# Side-chain changes in an antibody Fv against an Achromobacter DUF4123 protein

The target is a DUF4123 domain-containing protein from Achromobacter.

Target sequence: MWLNGAPMQAVVFDAPVDVPELIQALSRQQPAFSDLQILPGLAVLSGRVGDALWVAQLGSPGSGRSVGIVSSTTSLAAAVADVPAWVPVDARLMLDFAVQQGQGIVVESIWRHLLAPSRLAPLLRQGLLRAGWRDLDSGRAVAWQSWQRRGERLQWMLAPLDAGSGLWIRRWTP

Starting Fv, with VH and VL each numbered sequentially: VH: QVQLQQSGPELEKPGASVKISCKASGYTDTDFATNWVKQSHGKSLEWIGLILSSGSYLSYNQKFRGKATLTVDKSSSTAYMDLLSLTSEDSAVYFCARTTEETSSRLYWGSGTPVTVSS VL: DIELTQSPAIMSASPGEKVTMTCSASSSVDSIHWYQQKSGTSPKRWIYDTSNLLSGVPGRFSGSGSGNSYSLTISSVEAEDDATYYCQQESDDTDTFGSGTKVEIK

Computed backbone of the complex, before any changes:
Amino acid sequence: MWLNGAPMQAVVFDAPVDVPELIQALSRQQPAFSDLQILPGLAVLSGRVGDALWVAQLGSPGSGRSVGIVSSTTSLAAAVADVPAWVPVDARLMLDFAVQQGQGIVVESIWRHLLAPSRLAPLLRQGLLRAGWRDLDSGRAVAWQSWQRRGERLQWMLAPLDAGSGLWIRRWTP
Amino acid sequence: QVQLQQSGPELEKPGASVKISCKASGYTDTDFATNWVKQSHGKSLEWIGLILSSGSYLSYNQKFRGKATLTVDKSSSTAYMDLLSLTSEDSAVYFCARTTEETSSRLYWGSGTPVTVSS
Amino acid sequence: DIELTQSPAIMSASPGEKVTMTCSASSSVDSIHWYQQKSGTSPKRWIYDTSNLLSGVPGRFSGSGSGNSYSLTISSVEAEDDATYYCQQESDDTDTFGSGTKVEIK
């Protein structure tokens, strides 16, 4: 039973319009989509519709198209997210959600932090190492940092903001 | 909309210490980050260090270790920098630059605090 | 420390001219931020992460580059662009500012 993770509804899409045009269309269809976050390679549009929190994650594959996920859940706004101990305590959770993927669960979360990426990344690495995770990239400079711990996989990515960082965490559990 | 008020000009003798303040307008209960930057007359900007109001992070440019000490009082939205054992090389304008969680992650600059160390 | 060298140190331009200034890093950096400082005022972040304009920055400004070579371009200068422009890097645990490019508008 996933009661505090009440059933999450999600739709994966590929739309024949670019990301800015799609944001305008979604905002016209649902004026409650009023919270827009821009990260490199990603736009996140969110808002409350009734008692549900709706989130649209929009990426550009190029050529005037948009791909992404539109999801909703009533439990998302309840702070039912399992905050990992290795995430810095002064990170601000912006969004989290979980999706059934085959027999496992994918948990994704987006955070903000006041530190720039070069300062935040070592703290995340230290936290992950202390929590028993192994670095699968051997410290290589790749966008998505891959980590593993006994039956679990994790990826995180940092993106610079105007000031500070956006942090995107993906976690797979069987 | 965030405005930063820095303490006023300082005129000091070699060997003295000064404490510079950087206060955001109004009371806020949000975390913030404060950078400190030195600008000597006719010269570029030098980063001194960074402090988070949460207490989770404090970092100094190696050049300024032992010279500058950064502290923060989150309840008054005030960051401080102490400059120790002043020499004429410390004569500059000192800026604070701040980001808060509620300001769209924008970096705001104080007006600067001139420090003059007479020889 | 990573050193940033800006070129030219000083330049003059007439309204409507295109100007370009450069920022060279002593070793590769992930990105560069740009600041505008007018005489007697504090610096303002102008461009972040190489190419992203801050809110309120005119569209005539653009930034580009990668590795150890970056540039800021003003497509058609205006009188209000008279300022000193600094680049900054944050790719390691020490922030570094460039030497500055002073733009004088006739």
């Amino acid at each position: 039973m996933w009661l505090n993770g009440a059933p999450m509804q999600a739709v994966v899409f590929d739309a024949p319009v670019d990301v800015p045009e799609l944001i305008q269309a979604l905002s016209r269809q649902q004026p409650a989509f009023s919270d827009l976050q821009i990260l490199p390679g990603l736009a996140v549009l969110s808002g409350r519709v009734g008692d549900a929190l709706w989130v649209a994650q929009l990426g550009s594959p190029g050529s005037g198209r948009s791909v992404g996920i539109v999801s909703s859940t009533t439990s998302l706004a309840a702070a039912v997210a399992d905050v990992p101990a290795w995430v810095p305590v002064d990170a601000r959770l912006m969004l989290d959600f979980a999706v059934q993927q085959g027999q496992g669960i994918v948990v994704e979360s987006i955070w903000r932090h006041l530190l720039a990426p070069s300062r935040l990344a070592p703290l995340l690495r230290q936290g992950l190492l202390r929590a028993g995770w192994r670095d699968l990239d051997s410290g290589r400079a790749v966008a998505w940092q891959s980590w593993q711990r006994r039956g679990e996989r994790l990826q995180w990515m940092l993106a610079p903001l105007d000031a500070g960082s956006g942090l995107w965490i993906r976690r797979w559990t069987p | 909309q965030v405005q930063l008020q820095q303490s006023g000009p300082e005129l000091e003798k070699p060997g003295a210490s000064v404490k510079i303040s950087c206060k955001a307008s109004g009371y806020t209960d949000t975390d913030f980050a404060t950078n400190w930057v030195k600008q000597s007359h006719g010269k570029s900007l030098e980063w001194i260090g960074l402090i988070l109001s949460s207490g989770s992070y404090l970092s100094y440019n190696q050049k300024f270790r032992g010279k500058a000490t950064l502290t923060v009082d989150k309840s008054s939205s005030t960051a401080y920098m102490d400059l120790l054992s002043l020499t004429s090389e410390d004569s500059a304008v000192y800026f604070c630059a701040r980001t808060t969680e509620e300001t769209s992650s924008r970096l705001y600059w104080g007006s600067g605090t001139p420090v003059t160390v007479s020889s | 420390d990573i050193e940033l060298t800006q070129s030219p140190a000083i330049m003059s331009a007439s309204p409507g001219e295109k100007v370009t200034m450069t920022c060279s890093a002593s070793s590769s950096v992930d990105s560069i931020h740009w600041y505008q400082q007018k005489s007697g005022t504090s610096p303002k972040r102008w461009i972040y992460d190489t190419s992203n304009l801050l809110s309120g920055v005119p569209g005539r400004f653009s930034g580009s580059g990668s590795g150890n070579s970056y540039s800021l371009t003003i497509s058609s200068v205006e009188a209000e662009d008279d300022a000193t422009y600094y680049c900054q890097q944050e790719s390691d645990d020490t922030d570094t500012f460039g030497s500055g490019t002073k733009v004088e508008i006739k």

All structures and shifts in binding described here are computed predictions, not measurements.

## Valine in place of VH Thr99

Thr99, in CDR-H3, rests against target Leu114 and Ala163. With valine there, the design scores level with the starting Fv, which is retained. The similarly shaped valine touches the same residues, suggesting that the hydroxyl is dispensable.

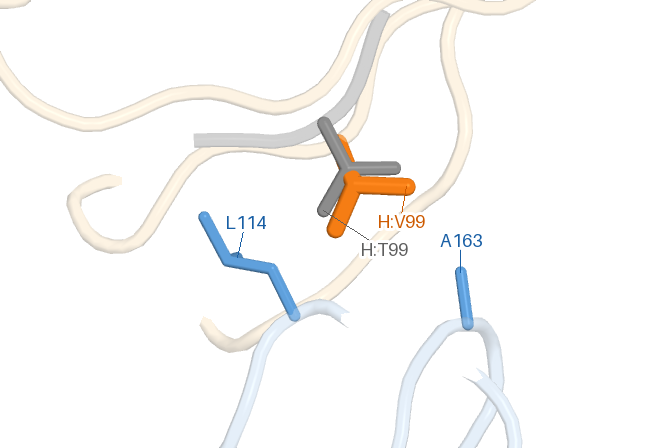
Valine in place of VH Thr99 beside target Leu114 and Ala163, with the old side chain gray, the new one orange and the target blue. Throughout, dashed lines are the polar contacts of just the one model drawn; the text counts only contacts that most of the models share.

## Asparagine in place of VL Asp93, phenylalanine in place of VL Asp95

Both CDR-L3 aspartates meet target Arg119, Asp93 through a backbone hydrogen bond and Asp95 through a salt bridge. The design is far less likely to bind, by the model, and is discarded. No reliable bound arrangement emerges. Removing negative charge beside the arginine is a plausible cause, though the changes are not separated.

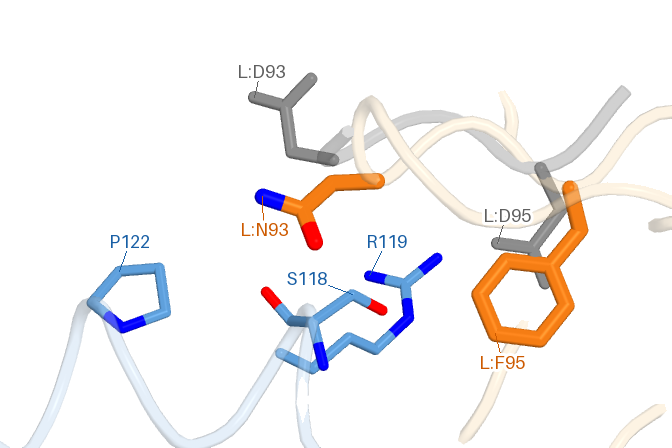
The changes at VL 93 and 95, with target Ser118, Arg119 and Pro122.

## Isoleucine in place of VH Asp31, tyrosine in place of VL Thr94

Asp31 of CDR-H1 only grazes target Leu114, as Thr94 of CDR-L3 does target Arg119. Predicted affinity is essentially unchanged, and neither change is kept. Both new side chains remain peripheral, which probably leaves their added bulk unused.

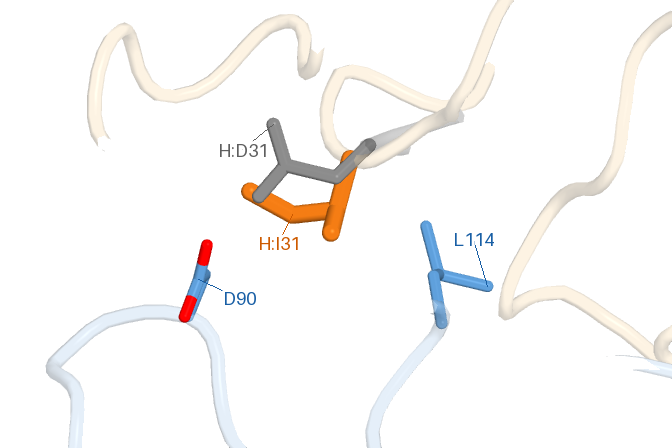
Isoleucine in place of VH Asp31, with target Asp90 and Leu114.

## Glycine in place of VH Tyr57, serine in place of VH Thr99

Tyr57, in CDR-H2, lies against target Leu115, Arg119 and Leu123 and hydrogen-bonds to the arginine, while Thr99 touches target Leu114 and Ala163. The modelled interaction gets weaker, so the starting Fv stands. Both smaller residues scarcely reach the target. Lost packing is the likely cost, though its division between the sites is unknown.

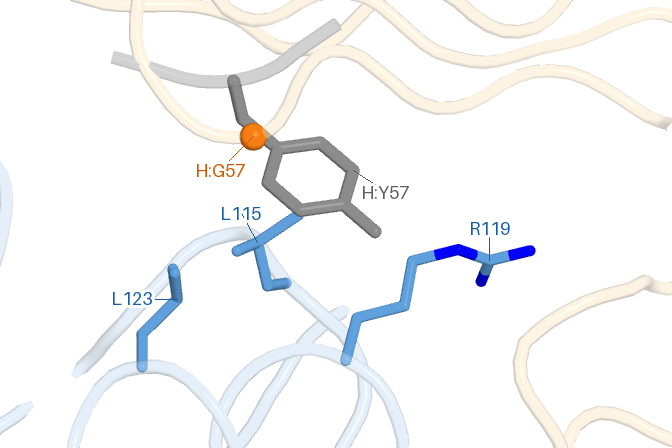
Glycine in place of VH Tyr57, with target Leu115, Arg119 and Leu123.

## Asparagine in place of VH Ser105

Ser105, in CDR-H3, hydrogen-bonds to target Arg112, touches Ala163 and pairs with that alanine backbone to backbone. The change is predicted to strengthen binding, and this becomes the best design so far.

Asparagine preserves the backbone pairing, hydrogen-bonds to the backbones of target His113 and Ala163, and leans on Leu161. Its longer side chain ends in an amide that can both donate and accept hydrogen bonds, which probably lets it bridge these stretches of main chain.

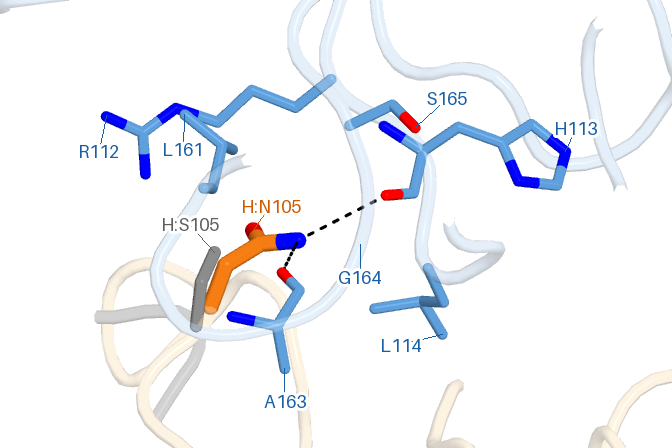
Asparagine in place of VH Ser105, among target residues including Arg112, His113, Leu161 and Ala163.

## Alanine in place of VL Asp95

Asp95 forms a salt bridge with target Arg119. With alanine, the design scores below the best so far and is set aside. The methyl group hardly reaches the arginine and cannot balance its charge. This isolated change points to the salt bridge as important, consistent with the earlier result involving phenylalanine.

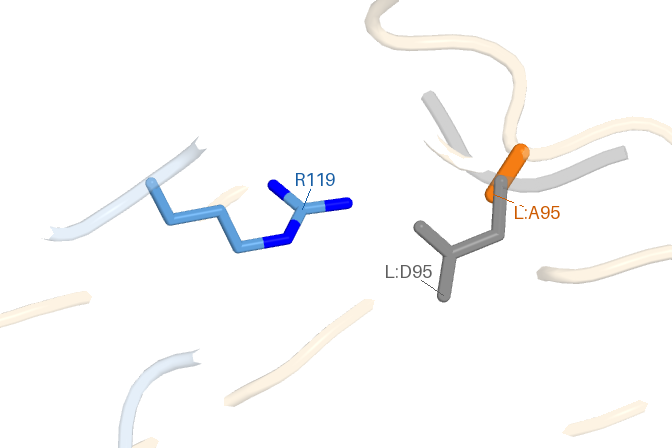
Alanine in place of VL Asp95, with target Arg119.

## Asparagine in place of VH Asp31, glycine in place of VH Leu52

In the best design so far, Asp31 makes a salt bridge with target Arg92, and Leu52 of CDR-H2 sits against target Leu115. Predicted affinity is much lower, and both changes are dropped.

Asn31 makes only glancing contact and Gly52 no consistent contact, while VH Ser54 and Ser56 lose their hydrogen bonds to target Asp90. Glycine may leave a hydrophobic gap and loosen the loop, but the lost charge could also contribute.

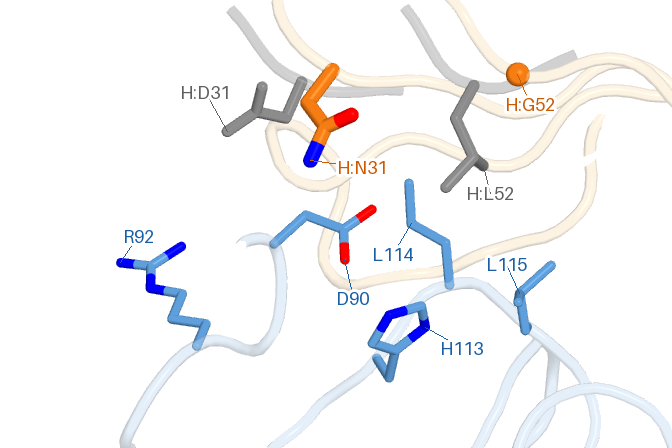
The changes at VH 31 and 52, near target Asp90, Arg92, Leu114 and Leu115.

## Glycine in place of VH Asp31, asparagine in place of VL Asp93

Asp31 pairs with target Arg92, whereas Asp93 now only brushes target Arg119. The design scores about even with the best so far and is not adopted.

Gly31 gives up the salt bridge, while Asn93 hydrogen-bonds to target Ser118 and, through backbone, to Arg119, against which it also packs. The effects could offset each other. Still, this tolerance suggests that the earlier large losses owed more to the changes at VH 52 and VL 95.

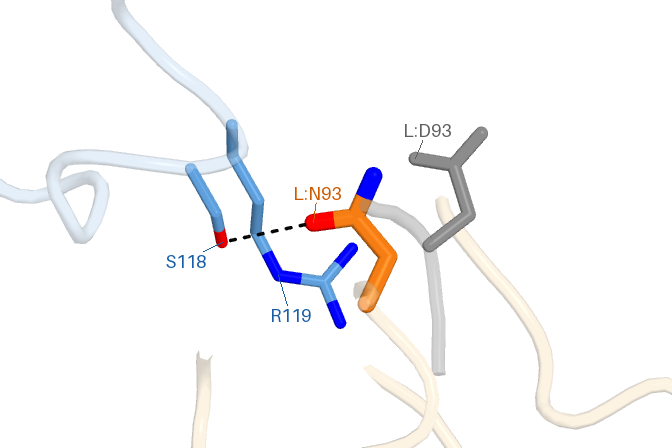
Asparagine in place of VL Asp93, with target Ser118 and Arg119.

## Aspartate in place of VL Glu90

Glu90, in CDR-L3, hydrogen-bonds through its backbone to target Ser118. The modelled interaction holds steady, and glutamate stays. Aspartate makes the same bond, as expected of a contact that depends little on side-chain length.

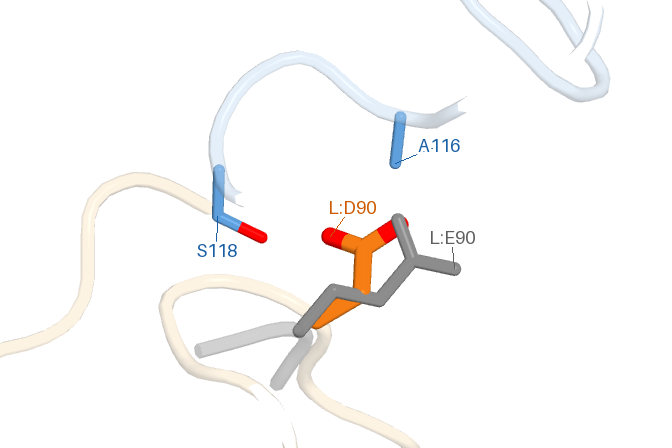
Aspartate in place of VL Glu90, with target Ala116 and Ser118.

## Lysine in place of VL Tyr48

The framework residue Tyr48 lies against target Leu161 and Asp162. Lysine is predicted to weaken binding and is not retained. It touches Asp162 and forms a salt bridge with it, but loses Leu161. A flexible charged chain apparently makes a poor exchange for a broad ring against this loop.

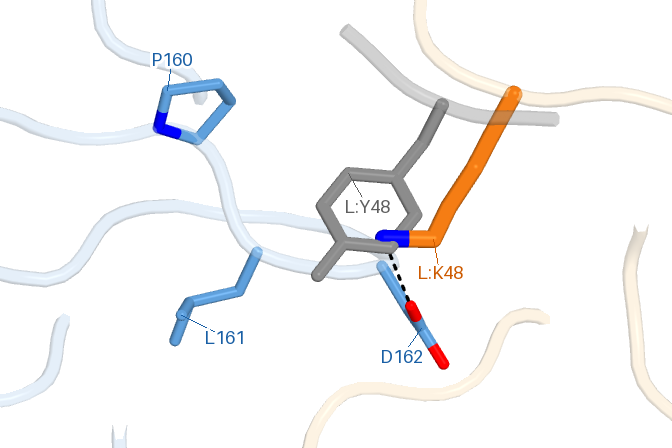
Lysine in place of VL Tyr48, with target Pro160, Leu161 and Asp162.

## Valine in place of VH Leu50

Leu50, in CDR-H2, only skims target Leu115 and Arg119 in the best design so far. The valine design is about as likely to bind, by the model, so leucine remains. Valine settles against Arg119, and either aliphatic side chain seems adequate.

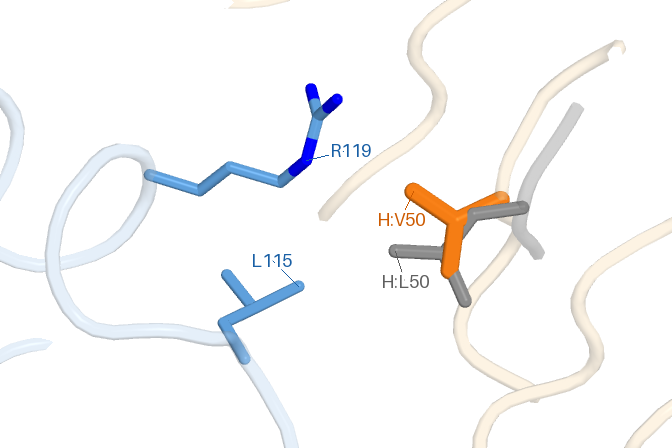
Valine in place of VH Leu50, with target Leu115 and Arg119.

## Leucine in place of VH Ala33

Ala33, in CDR-H1, contacts target Leu114. Predicted affinity hardly moves, and the change is not carried forward. Leucine reaches both Leu114 and Leu115, but VH Leu52 shifts from target Leu115 to Leu114, so packing may be redistributed more than increased.

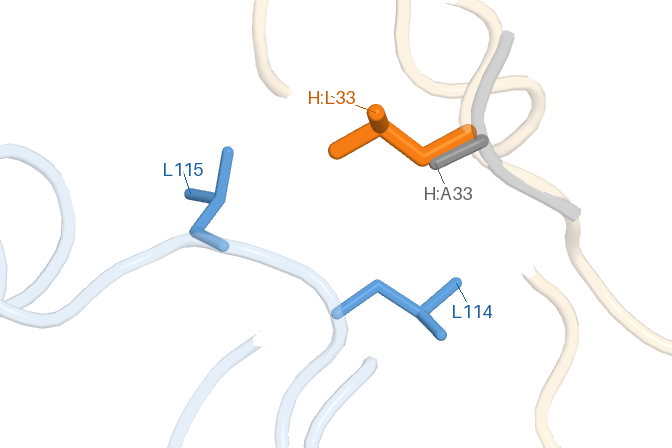
Leucine in place of VH Ala33, with target Leu114 and Leu115.

## Tyrosine in place of VH Glu101, glutamate in place of VL Asp92

Glu101, in CDR-H3, lies against target Arg92 in a salt bridge, while Asp92 of CDR-L3 lightly touches target Ser118 and Arg119. The modelled interaction gets stronger, and both changes enter the best design so far.

Tyr101 nestles among target Arg92, Arg112, His113 and Leu114 and hydrogen-bonds to the backbones of Asp90 and Leu114. VH Asp29 gains a salt bridge with target Arg92, and the longer VL Glu92 reaches target Pro122. A ring with a polar tip plausibly suits this mixed surface, but neither change is tested alone, so they share the credit.

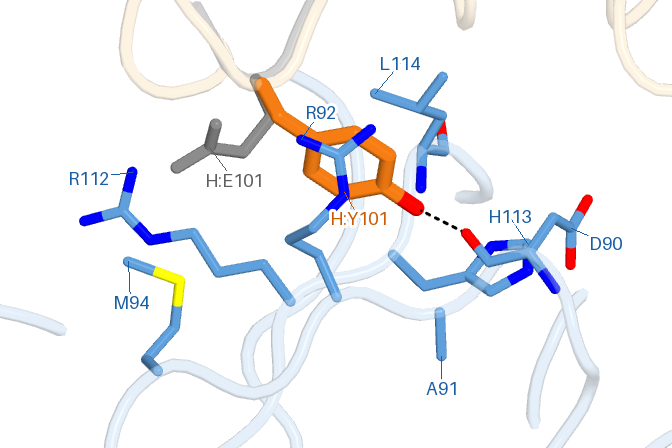
Tyrosine in place of VH Glu101, among target residues including Asp90, Arg92, Arg112, His113 and Leu114.

## Threonine in place of VL Asn52

Asn52, in CDR-L2, has no persistent contact with the target. Threonine leaves predicted binding much as it was and is not kept. It also stays clear of the target, which probably explains the indifference.

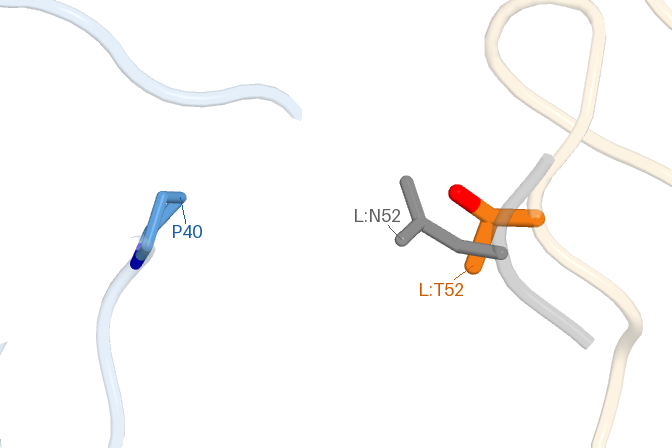
Threonine in place of VL Asn52, with target Pro40.

## The resulting design

The best design overall carries asparagine in place of VH Ser105, tyrosine in place of VH Glu101 and glutamate in place of VL Asp92. It scores far above the starting Fv, and its interface is predicted with confidence.

Final sequence: VH: QVQLQQSGPELEKPGASVKISCKASGYTDTDFATNWVKQSHGKSLEWIGLILSSGSYLSYNQKFRGKATLTVDKSSSTAYMDLLSLTSEDSAVYFCARTTYETSNRLYWGSGTPVTVSS VL: DIELTQSPAIMSASPGEKVTMTCSASSSVDSIHWYQQKSGTSPKRWIYDTSNLLSGVPGRFSGSGSGNSYSLTISSVEAEDDATYYCQQESEDTDTFGSGTKVEIK

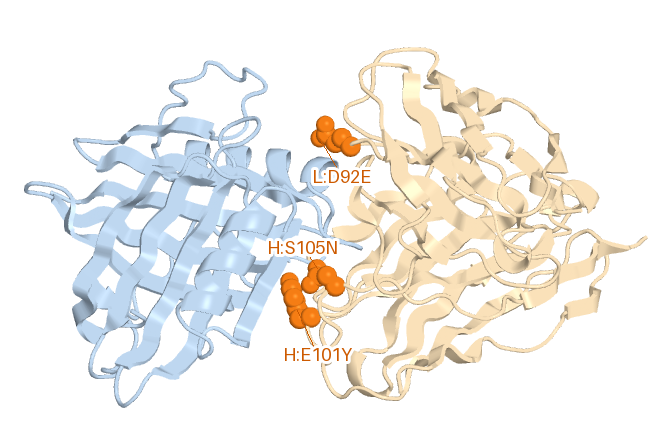
The final complex, with the target pale blue, the Fv pale orange and the changed side chains as orange spheres.

## What the target asks of a binder

The predictions favor a CDR-H3 that combines packing with hydrogen bonds to the target's backbone. Asparagine at VH 105 links target His113 and Ala163. Tyrosine at VH 101, favored together with glutamate at VL 92, fits between target Arg92 and Leu114.

Around target Leu115, Arg119 and Leu123, they favor an acid at VL 95 and, on the evidence of paired changes, leucine at VH 52 and tyrosine at VH 57. In the final model, VH Ser54 and Ser56 hydrogen-bond to target Asp90, and VH Asp29 and Asp31 pair with target Arg92, although Asp31 appears replaceable. At target Leu161 and Asp162, tyrosine is preferred to lysine at VL 48.

The changes to avoid, by the model, are neutralizing VL Asp95, stripping the large CDR-H2 side chains to glycine, and trading aromatic packing at VL 48 for a salt bridge. Conservative swaps and added bulk at the margins bring little predicted benefit.